# Antibody substitutions against a DUF861 domain-containing protein

The target is a DUF861 domain-containing protein. Its modelled binding site consists mostly of strands and neighbouring loops, where aromatic side chains lie among charged ones.

Target sequence: MSNIQVNPQPDKTELDAMGVFSWPVWQKEASEFPWHYDETETCYFLEGDVVVTPDEGAPISMGKGDLVIFPAGMSCTWRINATVSKHYSFG

Starting antibody Fv: VH: EVQLVQSGAEVKKPGASVKVSCKASGYTFTEHLMHWVRQAPGQGLEWIGYILLKLGTPTYRRKFQGRVTMTADTSTSTVYMELSSLRSEDTAVYYCARGMKDVDKGGFDYWGQGTLVTVSS VL: DVQVTQSPSSLSASVGDRVTITCRSSQSSRRPSGKNGLSWYLHKPGKAPQLLIYEVSNRESGVPDRFSGSGSGTDFTLTISSLQPEDFATYYCQQSQGNTWTFGQGTKVEIK

Here is the predicted structure of the unmutated complex.
Amino acid sequence: MSNIQVNPQPDKTELDAMGVFSWPVWQKEASEFPWHYDETETCYFLEGDVVVTPDEGAPISMGKGDLVIFPAGMSCTWRINATVSKHYSFG
Amino acid sequence: EVQLVQSGAEVKKPGASVKVSCKASGYTFTEHLMHWVRQAPGQGLEWIGYILLKLGTPTYRRKFQGRVTMTADTSTSTVYMELSSLRSEDTAVYYCARGMKDVDKGGFDYWGQGTLVTVSS
Amino acid sequence: DVQVTQSPSSLSASVGDRVTITCRSSQSSRRPSGKNGLSWYLHKPGKAPQLLIYEVSNRESGVPDRFSGSGSGTDFTLTISSLQPEDFATYYCQQSQGNTWTFGQGTKVEIK
């Protein structure tokens, strides 16, 4: 199964080279919702306590400082335990 | 109570710069984007850009890139917008506006009172 | 660049009339949640704009229920079910997409 990729300590120089900090910002308060990825999403978390559970997989925790890739085609449930703020890019 | 209080009106010559301040109170300053919007006489609302206060990093509408600078002082909960190389068409009321905490919602829920900037010879 | 166009640019109406304003965006919104960040504002001379509707159809706190929003994709509508004297104003839609927010040109609602 193509899975969520979590890099908990991304190189700051690499983040700058990717242009992460110029990507749009998304922010959402504590909540829980289902989601399906029509395209790959790459995220850098500025803040948050999030558990994403793929329909066909184990829950994965993520938060501040993580660089995360969500694969296209995945269906999941997002649980936001503390307000999340992240930069994101599709594709 | 959420309040956004802006600096007073300014009169400037073409080619000068103006710096407008917006002091925020009544909420956690860094949990919301701060936007700037202007309205020239007889015209509609025009979005200029926002500043991400968690990092102090701005994003500008392409039209203003190179002429606008947005900064913030978190110790005083104040945002600044500086517009340089002023032209007569920059005459407008300038507003700061707070983005909703869930950026997903897209709205600006609280606005400053507006600052009139007049650019005249 | 996203373009946002309102229709009509102005209208005249009487107290009690049903008023419909449309907003069309050149692009649909792309958000991590899939939700559309289309907002509506009321603006009177000498006052700051006031948020009426966010996320297409949600009324902001304190906004009367005569205001409603609807739409999807690139086409959106603000409806005032029974116009009141305080509703004569200019109305703006606004689309958020990525890191960009774009206002429509506005619709002025005047007393007939």
């Amino acid at each position: 199964m193509s899975n969520i990729q979590v890099n908990p300590q991304p190189d700051k120089t690499e983040l700058d080279a990717m242009g992460v900090f110029s990507w749009p910002v998304w922010q959402k308060e504590a909540s829980e919702f289902p989601w399906h990825y029509d395209e790959t999403e790459t995220c850098y978390f500025l803040e948050g306590d999030v558990v994403v559970t793929p329909d066909e997989g184990a829950p994965i925790s993520m938060g501040k400082g993580d660089l995360v890739i969500f694969p296209a085609g995945m269906s999941c449930t997002w649980r936001i335990n503390a307000t999340v703020s992240k930069h994101y890019s599709f594709g | 109570e959420v309040q956004l209080v802006q600096s007073g009106a300014e009169v400037k010559k073409p080619g000068a710069s103006v710096k407008v301040s917006c002091k925020a109170s009544g909420y956690t300053f860094t949990e919301h984007l701060m936007h700037w919007v202007r309205q020239a006489p007889g015209q509609g609302l025009e979005w200029i850009g926002y500043i991400l206060l968690k990092l102090g990093t701005p994003t500008y509408r392409r039209k203003f890139q190179g002429r606008v600078t947005m900064t913030a002082d978190t110790s005083t909960s104040t945002v600044y917008m500086e517009l340089s190389s002023l032209r007569s068409e920059d005459t407008a009321v300038y507003y700061c506006a707070r983005g909703m905490k869930d950026v997903d919602k897209g709205g600006f829920d609280y606005w400053g009172q507006g600052t009139l900037v007049t650019v005249s010879s | 660049d996203v373009q946002v166009t309102q229709s009509p640019s102005s209208l005249s109406a009487s107290v009690g009339d049903r008023v419909t304003i449309t907003c069309r965006s050149s692009q649909s919104s792309r958000r991590p949640s899939g939700k559309n960040g289309l907002s509506w504002y009321l603006h009177k001379p000498g006052k700051a704009p006031q948020l009426l509707i966010y996320e297409v159809s949600n009324r902001e706190s304190g906004v009367p229920d005569r205001f409603s929003g609807s739409g999807s994709g690139t086409d959106f509508t603000l409806t005032i079910s029974s116009l009141q004297p305080e509703d004569f104003a200019t109305y703006y839609c606004q689309q958020s997409q990525g890191n960009t927010w774009t206002f429509g040109q506005g619709t002025k609602v005047e007393i007939k």

All structures and changes in binding described here come from computation, not measurement. Numbering is sequential along each chain. Antibody residues are marked heavy or light, and all others belong to the target.

## Heavy K54V + heavy D102I + light S33F

Heavy K54 forms a salt bridge with target E47, heavy D102 touches K28 and E29, and light S33 grazes W26 and W35. What if all three become hydrophobic?

Predicted binding is reduced relative to the start. The candidate has no reliable pose, and no single substitution can be blamed.

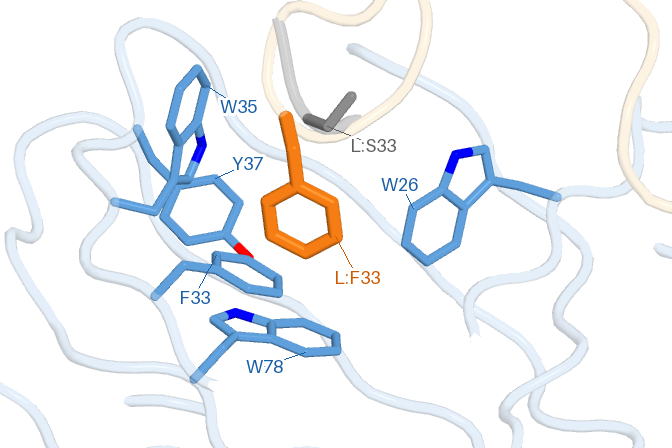
Light S33F is shown near target W26 and W35, with the old side chain gray, the new one orange and target residues blue. These views use one predicted model apiece and draw its polar contacts as dashes; the text goes by what most predictions agree on, which may be fewer bonds.

## Heavy L52I

Heavy L52, in CDR-H2, rests against target V25. How does its isomer isoleucine compare?

Predicted binding is greatly reduced, and the antibody's placement becomes uncertain. Branching closer to the backbone may spoil the fit.

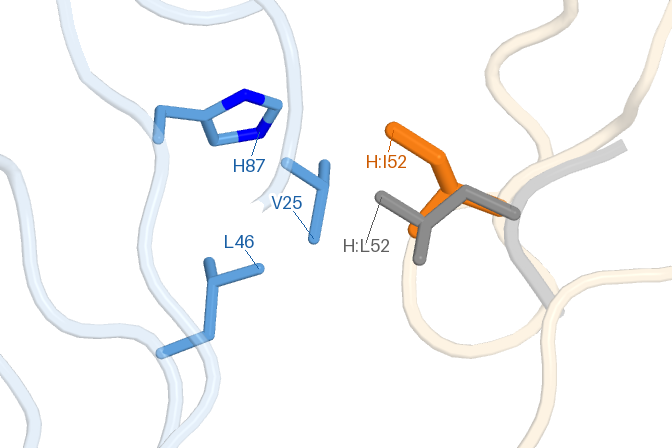
Heavy L52I is shown with target V25, L46 and H87.

## Heavy D102P

Heavy D102, in CDR-H3, hydrogen-bonds to the backbone of target E29 but sits near its negative charge. What does proline do here?

It leaves predicted binding sharply reduced, with no dependable pose. Losing the hydrogen bond or constraining the loop may outweigh any relief from repulsion.

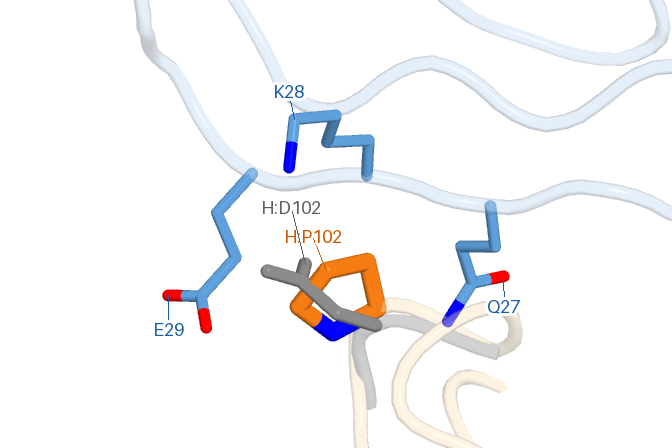
Heavy D102P is overlaid on the earlier pose beside target Q27, K28 and E29.

## Heavy E31K

Heavy E31, in CDR-H1, hydrogen-bonds through its backbone to target Q27. Does reversing its charge matter?

Predicted binding is greatly reduced, and the complex is poorly defined. A backbone contact alone does not explain this.

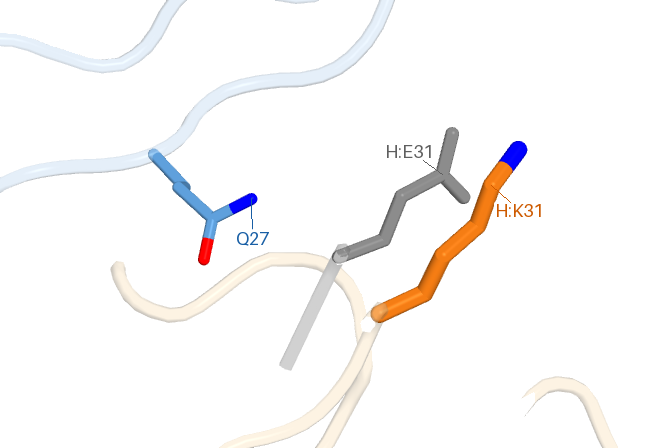
Heavy E31K appears beside target Q27.

## Heavy D102N + light P32Y + light E60A

Heavy D102 meets target K28 and E29. Light P32 nestles against W26, K86, Y88 and F90, while light E60 makes no lasting contact. How does this combination fare?

Predicted binding is much reduced, and no trustworthy pose emerges. Tyrosine might reshape CDR-L1, but the three effects cannot be separated.

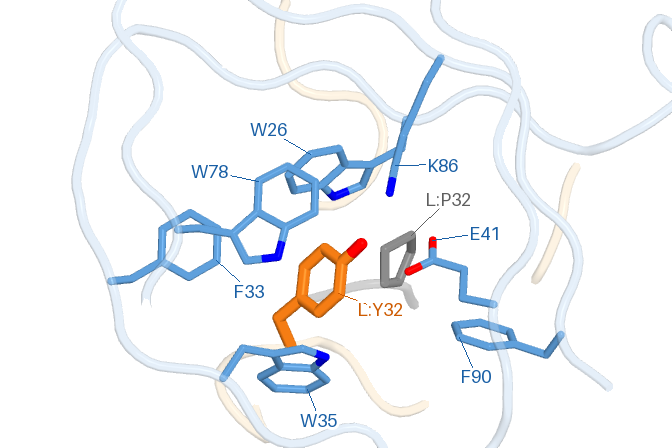
Light P32Y is overlaid on the earlier pose near target W26, W35, K86 and F90.

## Heavy K101Y

Heavy K101, in CDR-H3, lies against target E29, and its backbone bonds to Q27. What follows from an aromatic replacement?

Predicted binding is strongly reduced, leaving the new contacts uncertain. A flexible, positive side chain probably suits acidic E29 better than a bulky ring.

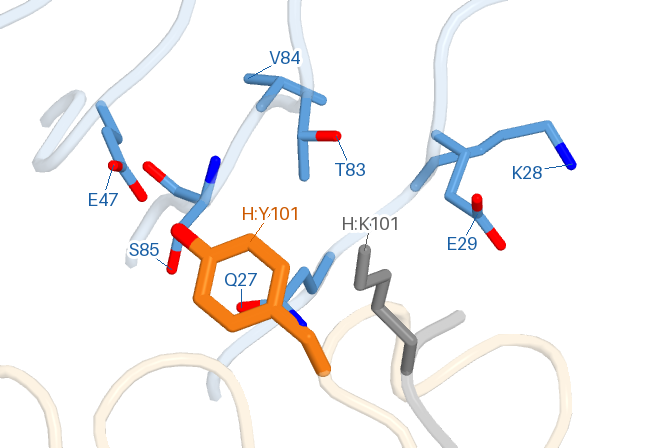
Heavy K101Y is overlaid on the earlier pose near target Q27, E29 and T83.

## Heavy D104L

Heavy D104, in CDR-H3, touches and hydrogen-bonds to target W26. How does leucine do beside this ring?

Predicted binding is greatly reduced, with no settled placement. Leucine's side chain cannot hydrogen-bond, which suggests that the polar contact matters.

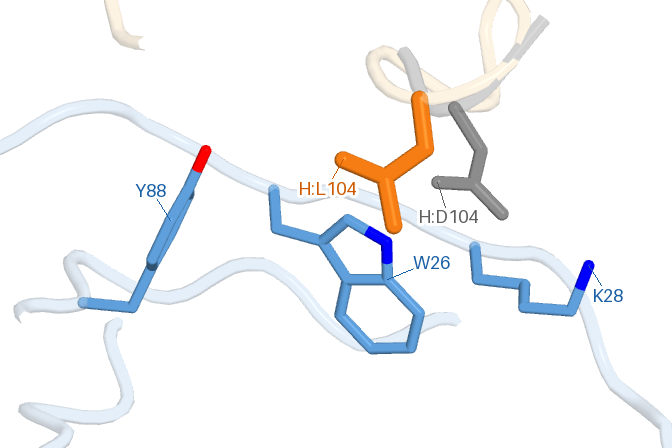
Heavy D104L is overlaid on the earlier pose near target W26, K28 and Y88.

## Heavy E31V + light R30Y + light G98I

The backbone of heavy E31 bonds to target Q27, light R30 forms a salt bridge with E39, and light G98 brushes P24 and Y88. What do more hydrophobic residues bring?

Predicted binding is sharply reduced, and the pose is unreliable. Lost charge pairing or crowding in CDR-L3 could contribute, though neither is tested alone.

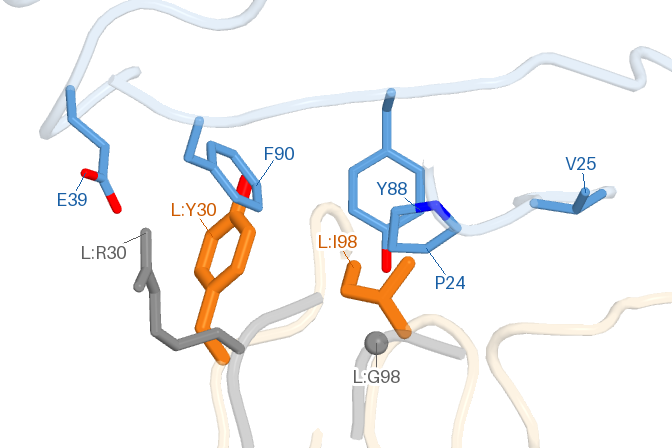
Light R30Y + light G98I are overlaid on the earlier pose near target P24, E39 and Y88.

## Heavy K54L + light P32K + light G98E

Heavy K54 bonds to target Q27 and pairs with E47, light P32 sits against the aromatic patch around W26, and light G98 skims P24 and Y88. What comes of redistributing charge across these positions?

Predicted binding is greatly improved, and this becomes the best design so far. Heavy L54 contacts L46 and E47, light K32 lies along W35 and F90, and light E98 only grazes Y88. The salt bridge from light R30 to E39 disappears. Better nonpolar packing may outweigh the lost charge pairs, but the credit belongs to the group.

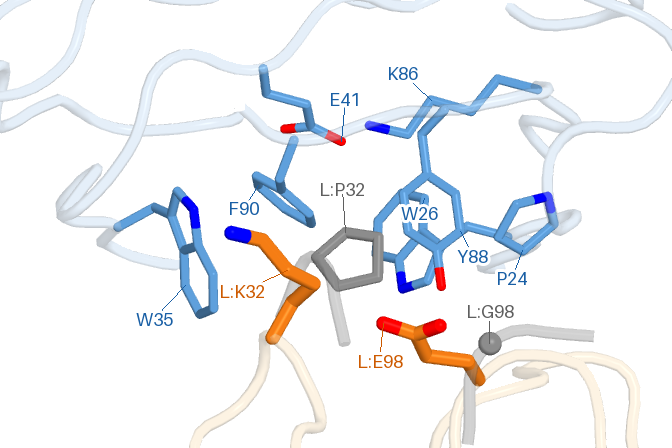
Light P32K + light G98E are shown with target P24, W35, Y88 and F90.

## Heavy K101Y + light K32L + light N99M

Heavy K101 now touches target E29 and T83, light K32 meets W35 and F90, and light N99 rests on P24. How do less polar replacements compare?

Predicted binding is much reduced, without a credible pose. Heavy K101Y, damaging alone earlier, may be enough to explain it.

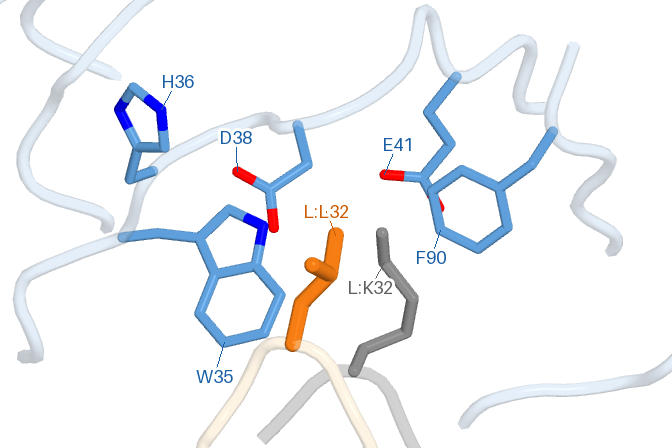
Light K32L is overlaid on the earlier pose near target W35, H36 and F90.

## Light S33Y

Light S33, in CDR-L1, scarcely reaches target W35. What happens with a much larger side chain?

Predicted binding is improved, and the substitution is kept. Light Y33 contacts W26, W35, E41, Y88 and F90 and hydrogen-bonds to E41 and K86. Nearby, light R31 gains a salt bridge with E39 and contact with F90, while light K32 bonds to the H36 backbone. Tyrosine seems to suit an aromatic pocket that also offers polar partners.

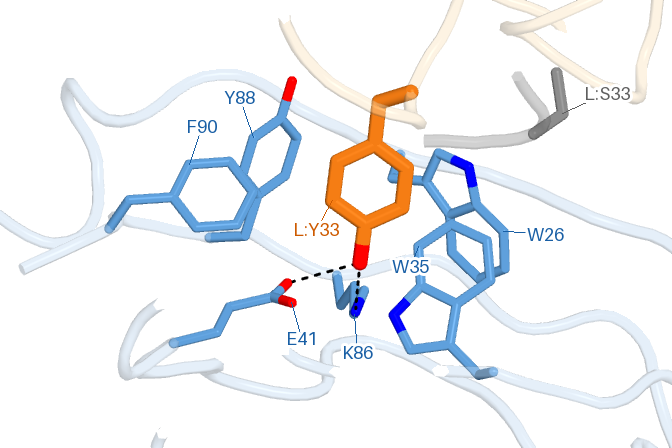
Light S33Y is shown among target W26, W35, E41 and K86, with the old binder laid onto the new pose.

## Heavy L55Y

Heavy L55, in CDR-H2, sits against target F21 and L46. What does tyrosine do on this hydrophobic patch?

Predicted binding is greatly reduced, and the placement is doubtful. The ring may be too large or its hydroxyl poorly accommodated.

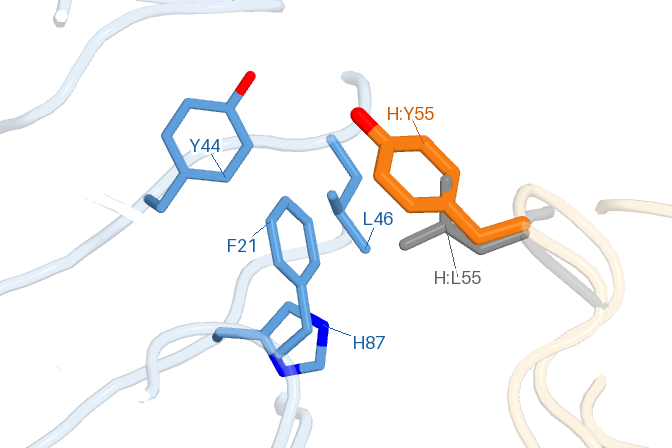
Heavy L55Y appears with target F21, Y44, L46 and H87.

## Heavy V103T

Heavy V103, in CDR-H3, touches target Q27, and their backbones share a hydrogen bond. Does exchanging a methyl for a hydroxyl matter?

Predicted binding is improved, making this the best design so far. Threonine keeps both contacts and adds a side-chain hydrogen bond to the Q27 backbone, the likely source of the gain.

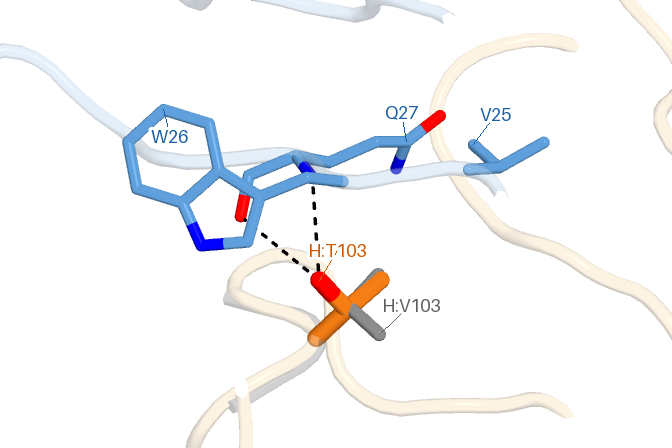
Heavy V103T is shown beside target V25, W26 and Q27.

## Heavy E31R + heavy L55E + heavy T103V

Heavy E31 and heavy T103 both bond to target Q27, while heavy L55 covers F21 and L46. What results from two charge changes and a return to valine?

Predicted binding is strongly reduced, even though heavy R31 forms a salt bridge with E47 and heavy E55 bonds to H87. Threonine's extra bond is lost, and light K32 replaces light R31 as the partner of E39. Placing a charge against F21 and L46 is plausibly costly, though its share is unknown.

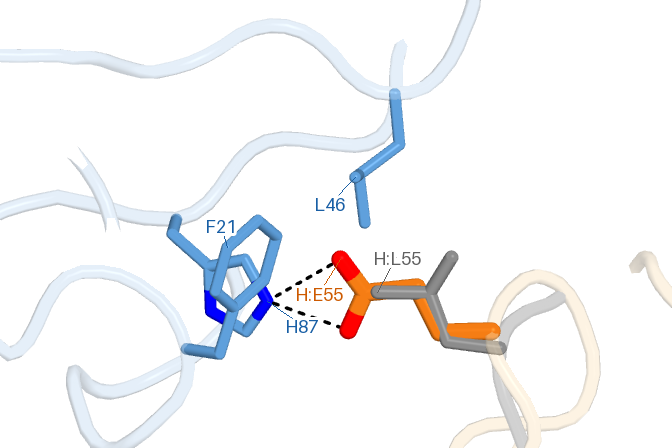
Heavy L55E is shown with target F21, L46 and H87.

## Heavy D102L

Heavy D102 now forms a salt bridge with target K28, while still bonding to the backbone of acidic E29. How does an uncharged residue of similar shape fare?

Predicted binding is greatly reduced, and no clear pose remains. As with proline, the result suggests that aspartate's polar contacts outweigh the nearby repulsion.

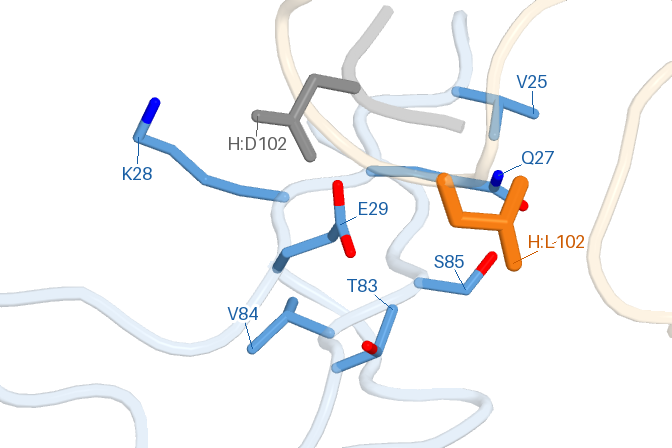
Heavy D102L is overlaid on the earlier pose near target Q27, K28 and E29.

## Heavy L55I

Heavy L55 leans on target F21 and L46. What does moving its branch point do?

Predicted binding is essentially unchanged, so leucine stays. Isoleucine keeps both contacts, suggesting more tolerance of shape here than at heavy L52.

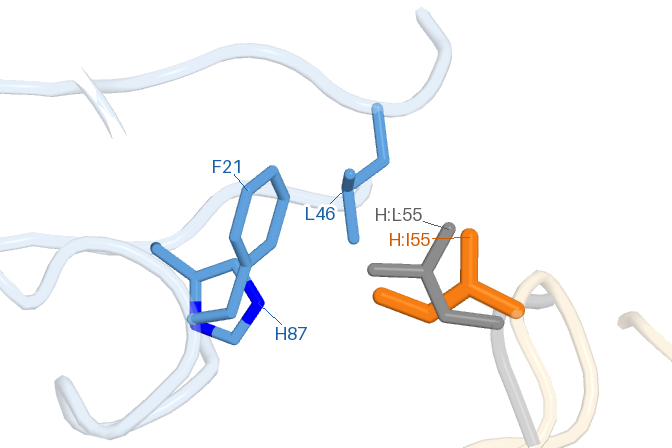
Heavy L55I appears beside target F21, L46 and H87.

## Heavy Y50F

Heavy Y50, in CDR-H2, makes only glancing contact with target V25. What happens without its hydroxyl?

Predicted binding is about the same, and tyrosine is retained. Heavy F50 has no persistent contact, while light N99 gains a bond to the V25 backbone. The hydroxyl appears to contribute little.

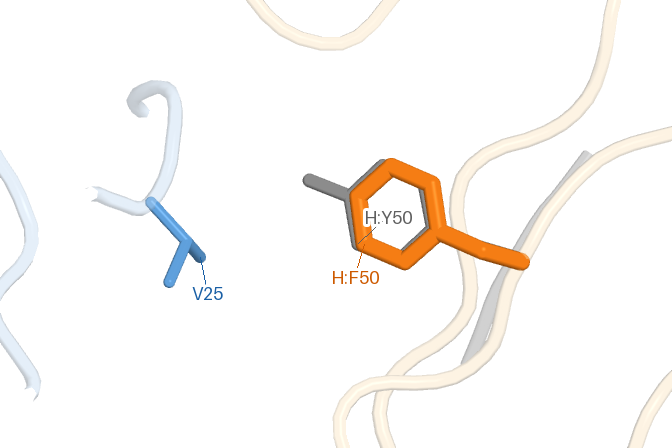
Heavy Y50F is shown near target V25.

## Light K32Y

Light K32 lies against target W35 and bonds to the H36 backbone. How does tyrosine compare?

The candidate leaves predicted binding roughly unchanged, so lysine stays. Light Y32 bonds to E39 and touches F90. Elsewhere, heavy D104 pairs with K28 and light E98 bonds to Y88. The new contacts may simply balance those given up.

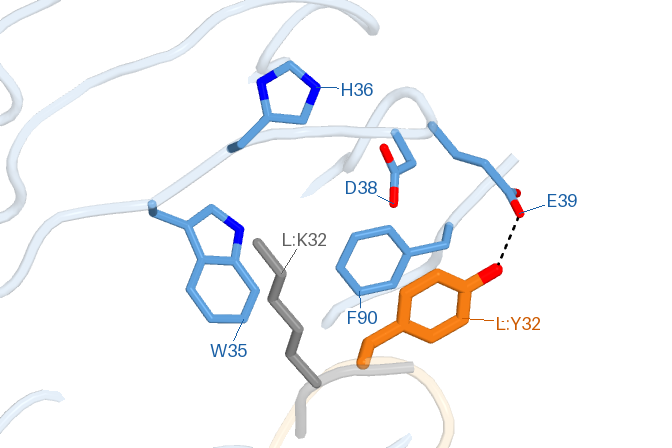
Light K32Y is shown with target W35, H36, E39 and F90.

## The resulting design

The best design overall carries heavy K54L + heavy V103T + light P32K + light S33Y + light G98E. Its predicted binding is greatly improved over the start, and its interface is modelled with confidence.

Final sequence: VH: EVQLVQSGAEVKKPGASVKVSCKASGYTFTEHLMHWVRQAPGQGLEWIGYILLLLGTPTYRRKFQGRVTMTADTSTSTVYMELSSLRSEDTAVYYCARGMKDTDKGGFDYWGQGTLVTVSS VL: DVQVTQSPSSLSASVGDRVTITCRSSQSSRRKYGKNGLSWYLHKPGKAPQLLIYEVSNRESGVPDRFSGSGSGTDFTLTISSLQPEDFATYYCQQSQENTWTFGQGTKVEIK

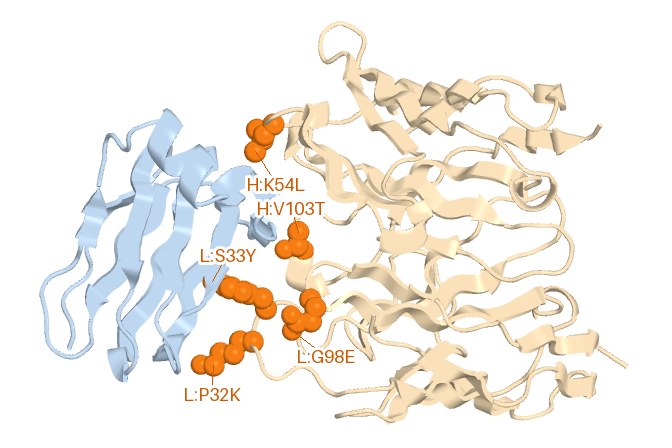
The final complex shows the target in pale blue and the antibody in pale orange, with side chains that differ from the start as orange spheres.

## What this target wants from a binder

Along target W26 to E29, the predictions favor a polar CDR-H3: lysine at heavy 101, aspartates at heavy 102 and 104, and threonine at heavy 103 to bond with the Q27 backbone. In the aromatic pocket, they favor tyrosine at light 33, which also reaches E41 and K86. Light 32 beside it accepts lysine or tyrosine.

Against target F21, V25 and L46, they favor aliphatic CDR-H2 residues: leucine at heavy 52 and leucine or isoleucine at heavy 55. Leucine at heavy 54 fits this pattern, although it is supported only as part of a combination.

The predictions argue against hydrophobic replacements for the CDR-H3 aspartates, tyrosine at heavy 55 or 101, isoleucine at heavy 52, lysine at heavy 31 and, less certainly, a negative charge at heavy 55.